Designing a minibinder against the exodeoxyribonuclease 7 small subunit

The target is the exodeoxyribonuclease 7 small subunit from Erysipelotrichaceae.

Target sequence: MENKMTFRERMNRLDTVVNQLERNEVELEDAIDLLKEALTIVKSCDEQLQGFEAQVAQLIGDEGEAEHE

Starting binder: EIAKEIKELLKKKDPPDKFQALIRILRRFIREFKRAYDKLEKAKGGDEELEAIRKARKAVREFKFALSTVKEFLREARERR

Predicted complex (target, then binder):
Amino acid sequence: MENKMTFRERMNRLDTVVNQLERNEVELEDAIDLLKEALTIVKSCDEQLQGFEAQVAQLIGDEGEAEHE
Amino acid sequence: EIAKEIKELLKKKDPPDKFQALIRILRRFIREFKRAYDKLEKAKGGDEELEAIRKARKAVREFKFALSTVKEFLREARERR
């Protein structure tokens, strides 16, 4: 868990990847590798958000049940 | 709908213009994702937080799709070499 970059750090890395692609200074194979890294980062972000969504949705469900009390 | 926009862009025959347009799309999505995340950090909990999370996930999924499409565009270009 602690070895993963923070969400902000992941966003900064994604921004760097896009900047490198925009400069058009990378060869095709390097550009593909940069996109693979970006996809890995994005998948990690989505997984973290999925976990947060599940937790928050569960808490709201518990609040709804408590409301009936 | 974003997928349609990218696919139509890829049908154009001018590869250098396609690549730069795809990069602009990636920048747009990363800005949208950053904005969605900022709203999530400011959400007050409950339904507001859940809605912010879902918007952030939508932005991330769109960005992921755009990244995947650009990667496949470059892989196809590589295979033609």
């Amino acid at each position: 868990m602690e070895n993963k970059m923070t969400f902000r750090e992941r966003m900064n890395r994604l921004d760097t990847v896009v900047n490198q692609l925009e400069r058009n200074e990378v060869e095709l194979e390097d550009a593909i590798d940069l996109l693979k890294e970006a996809l890995t980062i994005v998948k990690s972000c989505d997984e973290q958000l999925q976990g947060f969504e599940a937790q928050v949705a569960q808490l709201i469900g518990d609040e709804g049940e408590a409301e009936h009390e | 709908e974003i997928a349609k926009e990218i696919k139509e862009l890829l049908k154009k025959k001018d590869p250098p213009d396609k690549f730069q347009a795809l990069i602009r799309i990636l920048r747009r999505f990363i800005r949208e994702f950053k904005r969605a995340y900022d709203k999530l950090e400011k959400a007050k909990g409950g339904d507001e937080e859940l809605e912010a999370i879902r918007k952030a996930r939508k932005a991330v999924r769109e960005f992921k799709f755009a990244l995947s499409t650009v990667k496949e565009f470059l892989r196809e270009a590589r295979e033609r070499r």

Every structure and outcome described here is predicted by computation, not measured.

Trial 1 makes the swaps I53K and R75W. The binder's I53 rests against target L49, F52, E53 and V56, while its R75 touches target I32 near the positive K36. The predicted loss of affinity is large. No reliable bound arrangement emerges, possibly because lysine brings a charge into a mostly nonpolar patch, though the bulky tryptophan may share the blame.

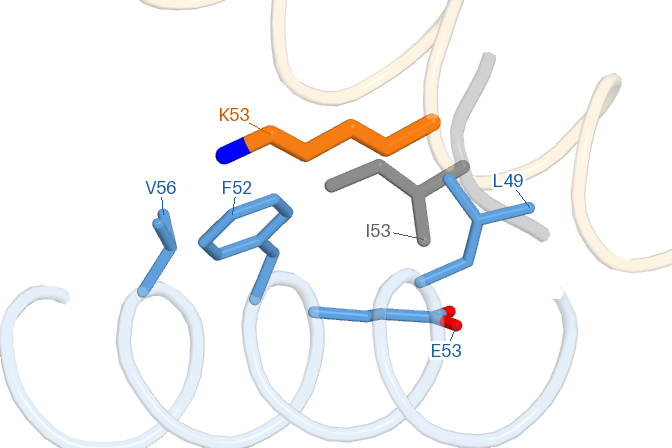
I53K beside target L49, F52, E53 and V56, with the old side chain gray, the new one orange and the target residues blue. These views use one predicted model apiece and draw its polar contacts as dashes; some don't hold up in repeat predictions, and the text doesn't count them.

Trial 2 pairs L50Y with L74M. The first leucine meets target E53, V56, A57 and I60, and the second meets target L28, A31, I32 and L35. These swaps are expected to reduce affinity sharply. The binder cannot be placed with confidence, suggesting that at least one site depends on leucine's shape.

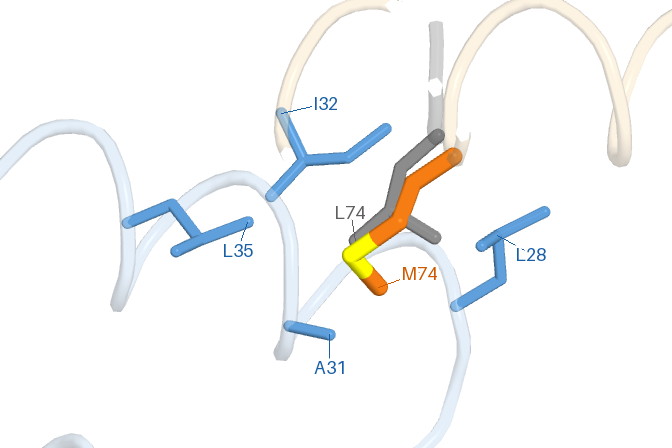
L74M among target L28, A31, I32 and L35.

Trial 3 tries I53L and R75E, again replacing the isoleucine beside target F52 and the arginine near target K36. The result is a predicted gain, and this becomes the working design. Binder L53 keeps target F52, E53 and V56, and E75 still touches target I32. Leucine preserves the nonpolar contact while glutamate probably relieves repulsion from K36, but their contributions cannot be separated.

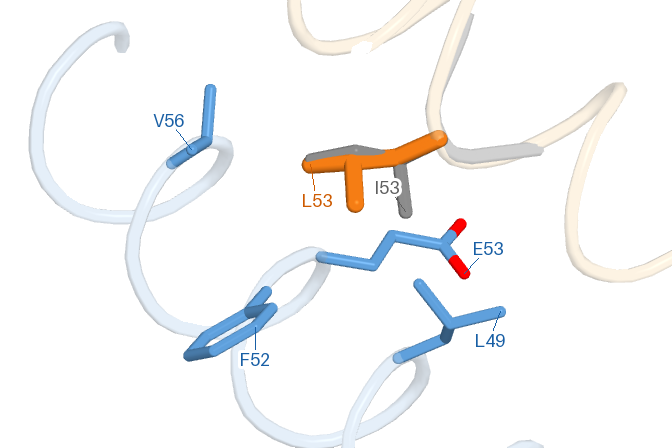
I53L with target L49, F52, E53 and V56.

Trial 4 introduces K64I and K71I, where K64 touches target V42 and K71 lies along target L35 and K36. Predicted affinity falls. Both isoleucines reach target L39, and binder E75 pairs with target K36, so the contacts do not explain the loss.

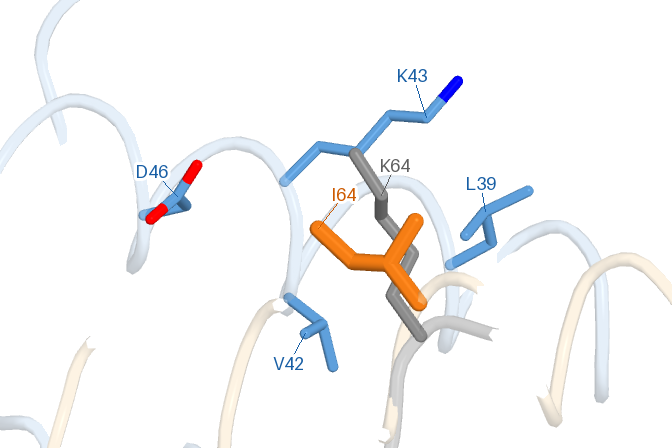
K64I near target L39, V42, K43 and D46.

In trial 5, L40V shortens a leucine that grazes target L49, and E49K reverses a charge beside target V56. Affinity is expected to stay about level, and neither swap is kept. Valine loses steady contact, while lysine still meets V56, presumably because either charged side chain can offer its hydrocarbon stem.

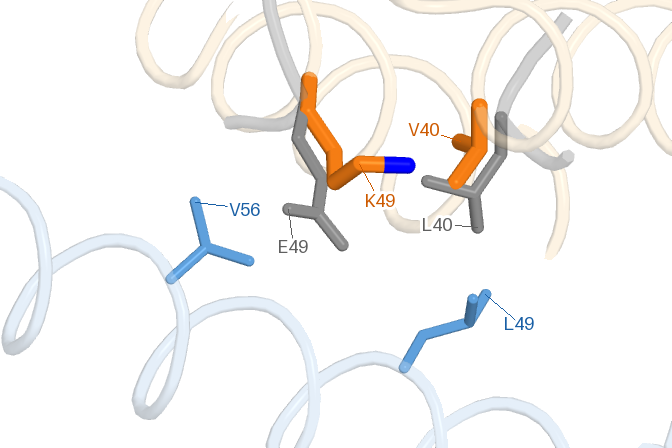
E49K and L40V with target L49 and V56.

Trial 6 combines I30V, D47E, K64M and K71I. On the target, I30 touches L14, D47 brushes I60, K64 meets V42, and K71 meets L35 and K36. Little change in affinity is predicted, so the working design stands. Methionine spreads over target L39, V42, K43 and D46, while binder L26 leaves target V18. Gains and losses may cancel.

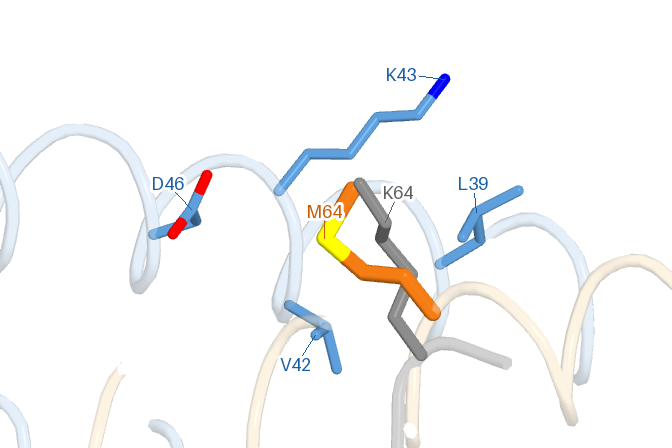
K64M beside target L39, V42, K43 and D46.

Trial 7 makes R54Y and K64L, replacing an arginine salt-bridged to target E53 and the lysine on target V42. A predicted loss follows. Leucine adds target K43, but tyrosine finds no lasting partner. The missing salt bridge is a plausible cause, although neither swap is tested alone.

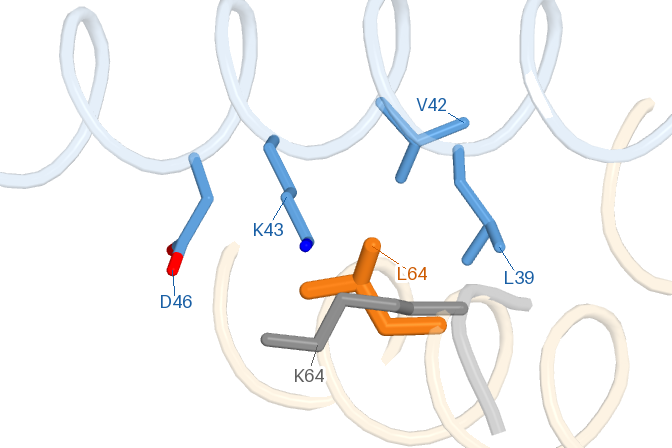
K64L with target L39, V42, K43 and D46.

Trial 8 brings K34G, R61Q, R78A and R81Q. Binder K34, R61 and R81 touch target M11, D46 and L28 respectively, while R78 lies across target L28 and I32 and pairs with E29. The set is expected to reduce affinity. Alanine retains only L28, and the other three positions nearly lose contact. Lost charge pairing could be responsible, as could glycine's tendency to loosen a helix.

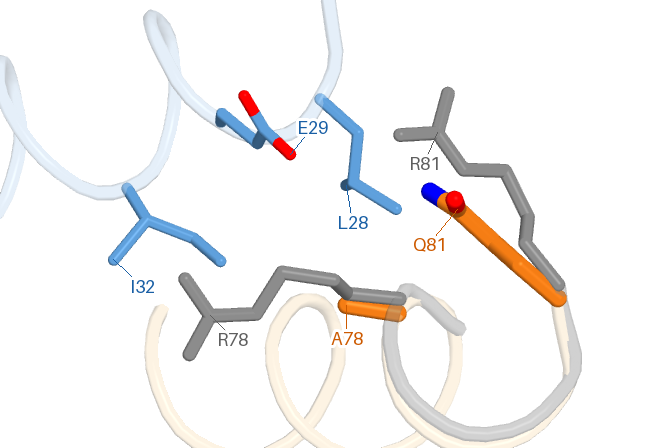
R78A and R81Q near target L28, E29 and I32.

Trial 9 joins E49A, at a glutamate touching target V56, with K71I, at the lysine along target L35 and K36. The outcome is a predicted loss. Alanine scarcely reaches V56, isoleucine adds target L39, and binder L74 leaves target A31. Since lysine is tolerated at position 49 in trial 5, length may matter there more than charge, though K71I could also contribute.

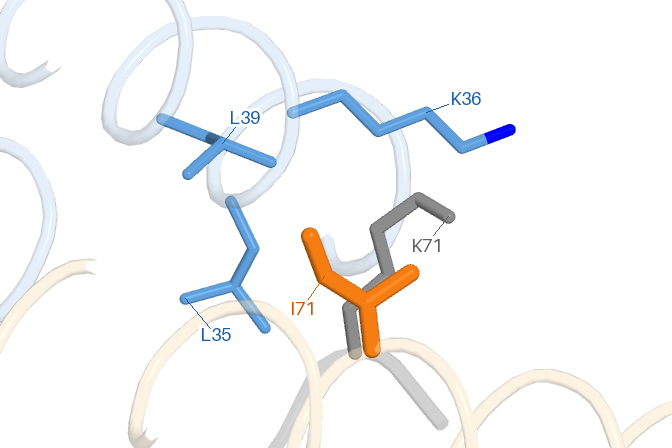
K71I against target L35, K36 and L39.

Trial 10 makes K12I, F29R, L40Y and R61N. Binder K12 and F29 have no stable target contact, L40 grazes target L49, and R61 leans on target D46. Together the swaps are expected to enhance affinity, and all four enter the working design. Asparagine hydrogen-bonds to D46 and tyrosine reaches target F52, while positions 12 and 29 stay off the interface. Either new contact may help, as may binder F19 and F33 settling against target L21 and F7.

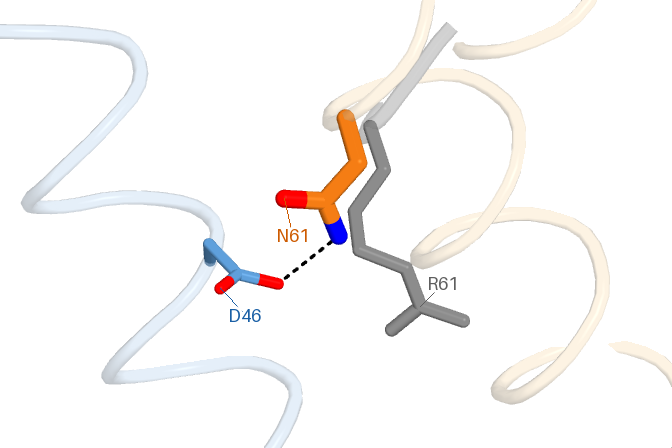
R61N beside target D46.

Trial 11 tests I23V and V60Y, where I23 contacts target L21 and E22, and V60 contacts target V42 and D46. Modelled affinity declines. V23 keeps both partners, while tyrosine adds target C45 and L49 and hydrogen-bonds to the target backbone. However, binder F33, R54 and A56 lose contacts nearby, suggesting that the large ring crowds its neighbours.

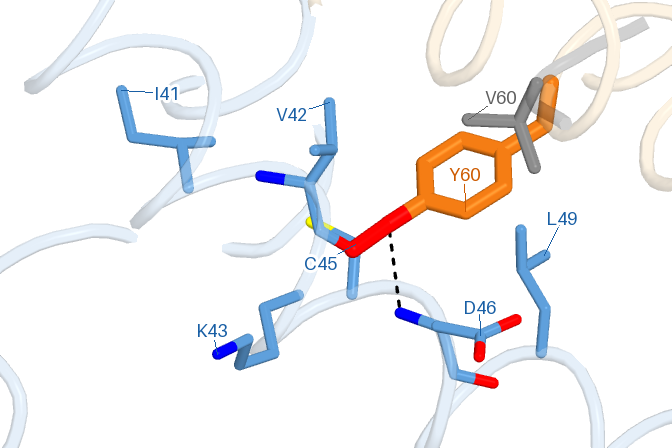
V60Y among target V42, C45, D46 and L49.

Trial 12 makes Y37L and L67Y. Binder Y37 covers target F7, M11 and L49, and L67 sits against target A38 and L39. A large loss is predicted. The new leucine gives up L49, while the new tyrosine leaves A38 for target L35 and K36. A ring may be too big for the spot beside A38, and shrinking position 37 may add to the cost.

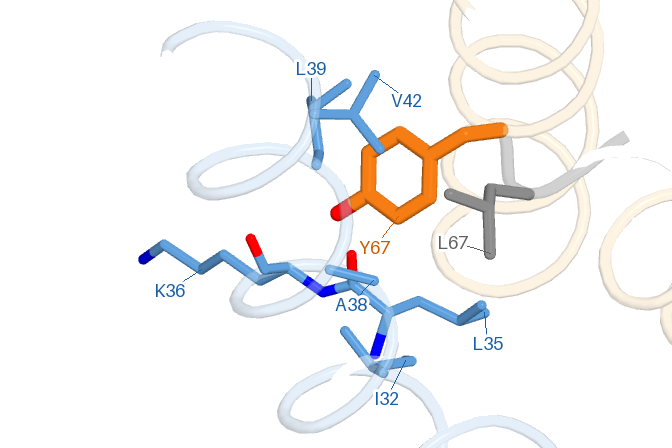
L67Y with target L35, K36, A38 and L39.

Trial 13 combines I23V, beside target L21 and E22, with Y40L, which returns the tyrosine on target F52 to leucine. This brings a predicted gain, and both swaps are carried forward. Valine holds the same partners, leucine only skims target L49, and binder R27 and K34 form salt bridges with target D15. A small repositioning may favor those pairs. The result also suggests that Y40 is dispensable and points to V60Y as the problem in trial 11.

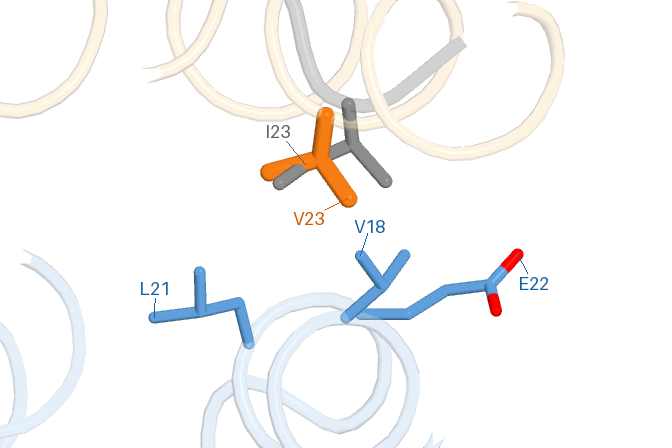
I23V near target V18, L21 and E22.

Trial 14 applies R28K, at a residue without a steady target partner, and D47G, at one brushing target I60. Predicted affinity is essentially unchanged, as is the working design. The contacts stay the same, consistent with both positions being peripheral.

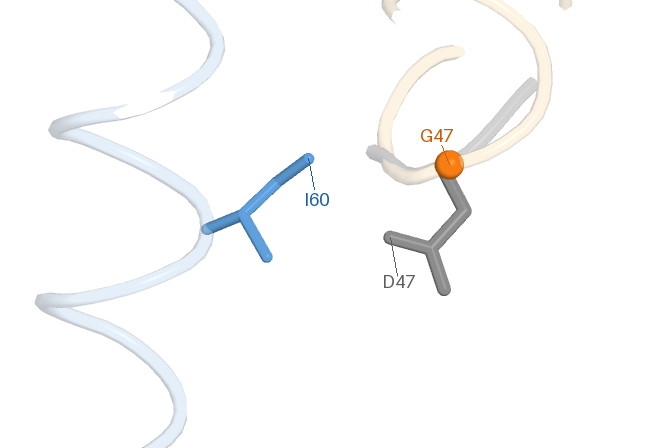
D47G beside target I60.

Trial 15 pairs F19K with R27Q. Binder F19 touches target L21 and N24, while R27 lies on target V18, hydrogen-bonds to N19 and forms salt bridges with D15 and E22. The pair is expected to reduce affinity. Lysine trades L21 for hydrogen bonds to target N24 and the R23 backbone, and glutamine keeps V18 and hydrogen-bonds to E22. These bonds probably fail to replace the aromatic packing and charge pairing.

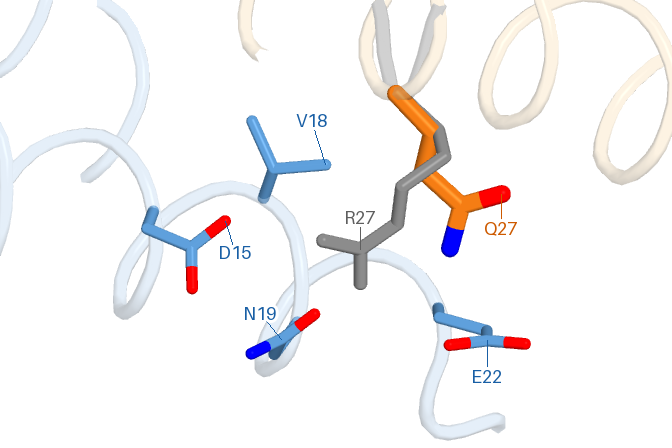
R27Q with target D15, V18, N19 and E22.

Trial 16 combines F19K, F33Y, R57Y and L67A. Binder F19 meets target L21 and N24, F33 meets target F7, M11 and C45, R57 bridges target D46 and E53, and L67 covers target A38, L39 and V42. The predicted loss is severe. Lysine and both tyrosines find new contacts, but position 57 loses its salt bridges and alanine retains only L39. Those deficits are likely contributors, though no single swap can be blamed.

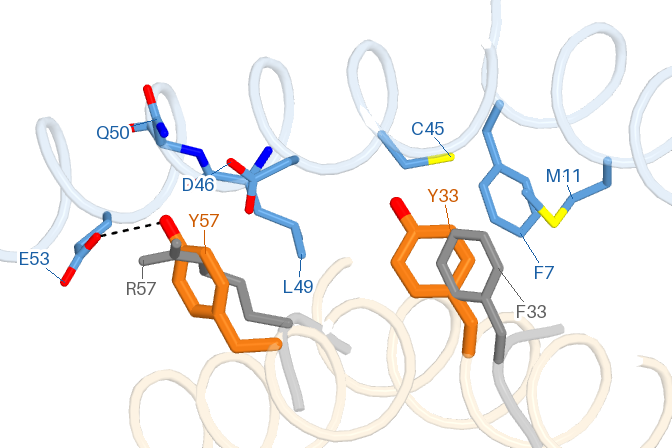
R57Y and F33Y with target F7, M11, C45, D46, L49 and E53.

The best design is the one from trial 13, with a large predicted gain over the start. It carries K12I, I23V, F29R, I53L, R61N and R75E.

Final binder: EIAKEIKELLKIKDPPDKFQALVRILRRRIREFKRAYDKLEKAKGGDEELEALRKARKAVNEFKFALSTVKEFLEEARERR

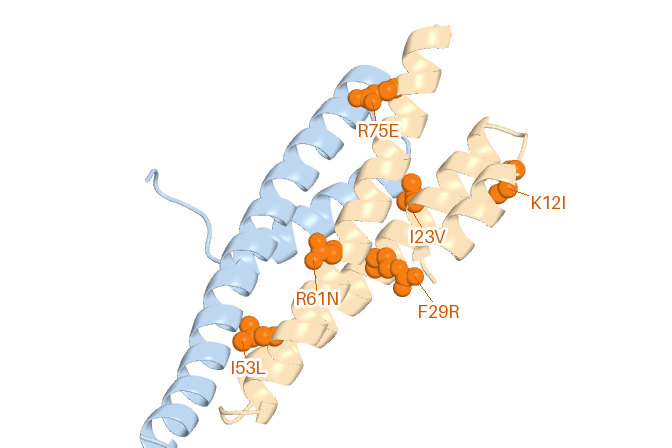
The final complex, with the target pale blue, the binder pale orange and side chains that differ from the start as orange spheres.

The predictions favor a binder that lays two helices along the target's nonpolar surface. One presents F19, V23, L26, I30, F33 and Y37, and the other presents L50, L53, V60, F63, L67, V70 and L74. Aromatic rings appear to suit positions 19, 33 and 37, leucine suits 50, 53, 67 and 74, and compact valine suits 23 and 60.

Around this core, the favored design complements the target's charges. Binder R27 and K34 face the target's D15 and E22 patch, R54 and R57 face its D46 and E53 patch, and R78 and R81 face its E29. Binder N61 offers a hydrogen bond to target D46, acidic D38 and E41 meet target R8, and glutamate at 75 avoids a like charge near target K36.

Because swaps are always tested in groups, the cautions are inferences. The predictions disfavor a charge at binder position 53, tyrosine at 50, 60 or 67, and removal of the salt-bridging arginines, and they show no benefit from nonpolar replacements for K64 and K71. Added contacts alone do not promise higher predicted affinity, especially when they displace existing packing or charge pairs.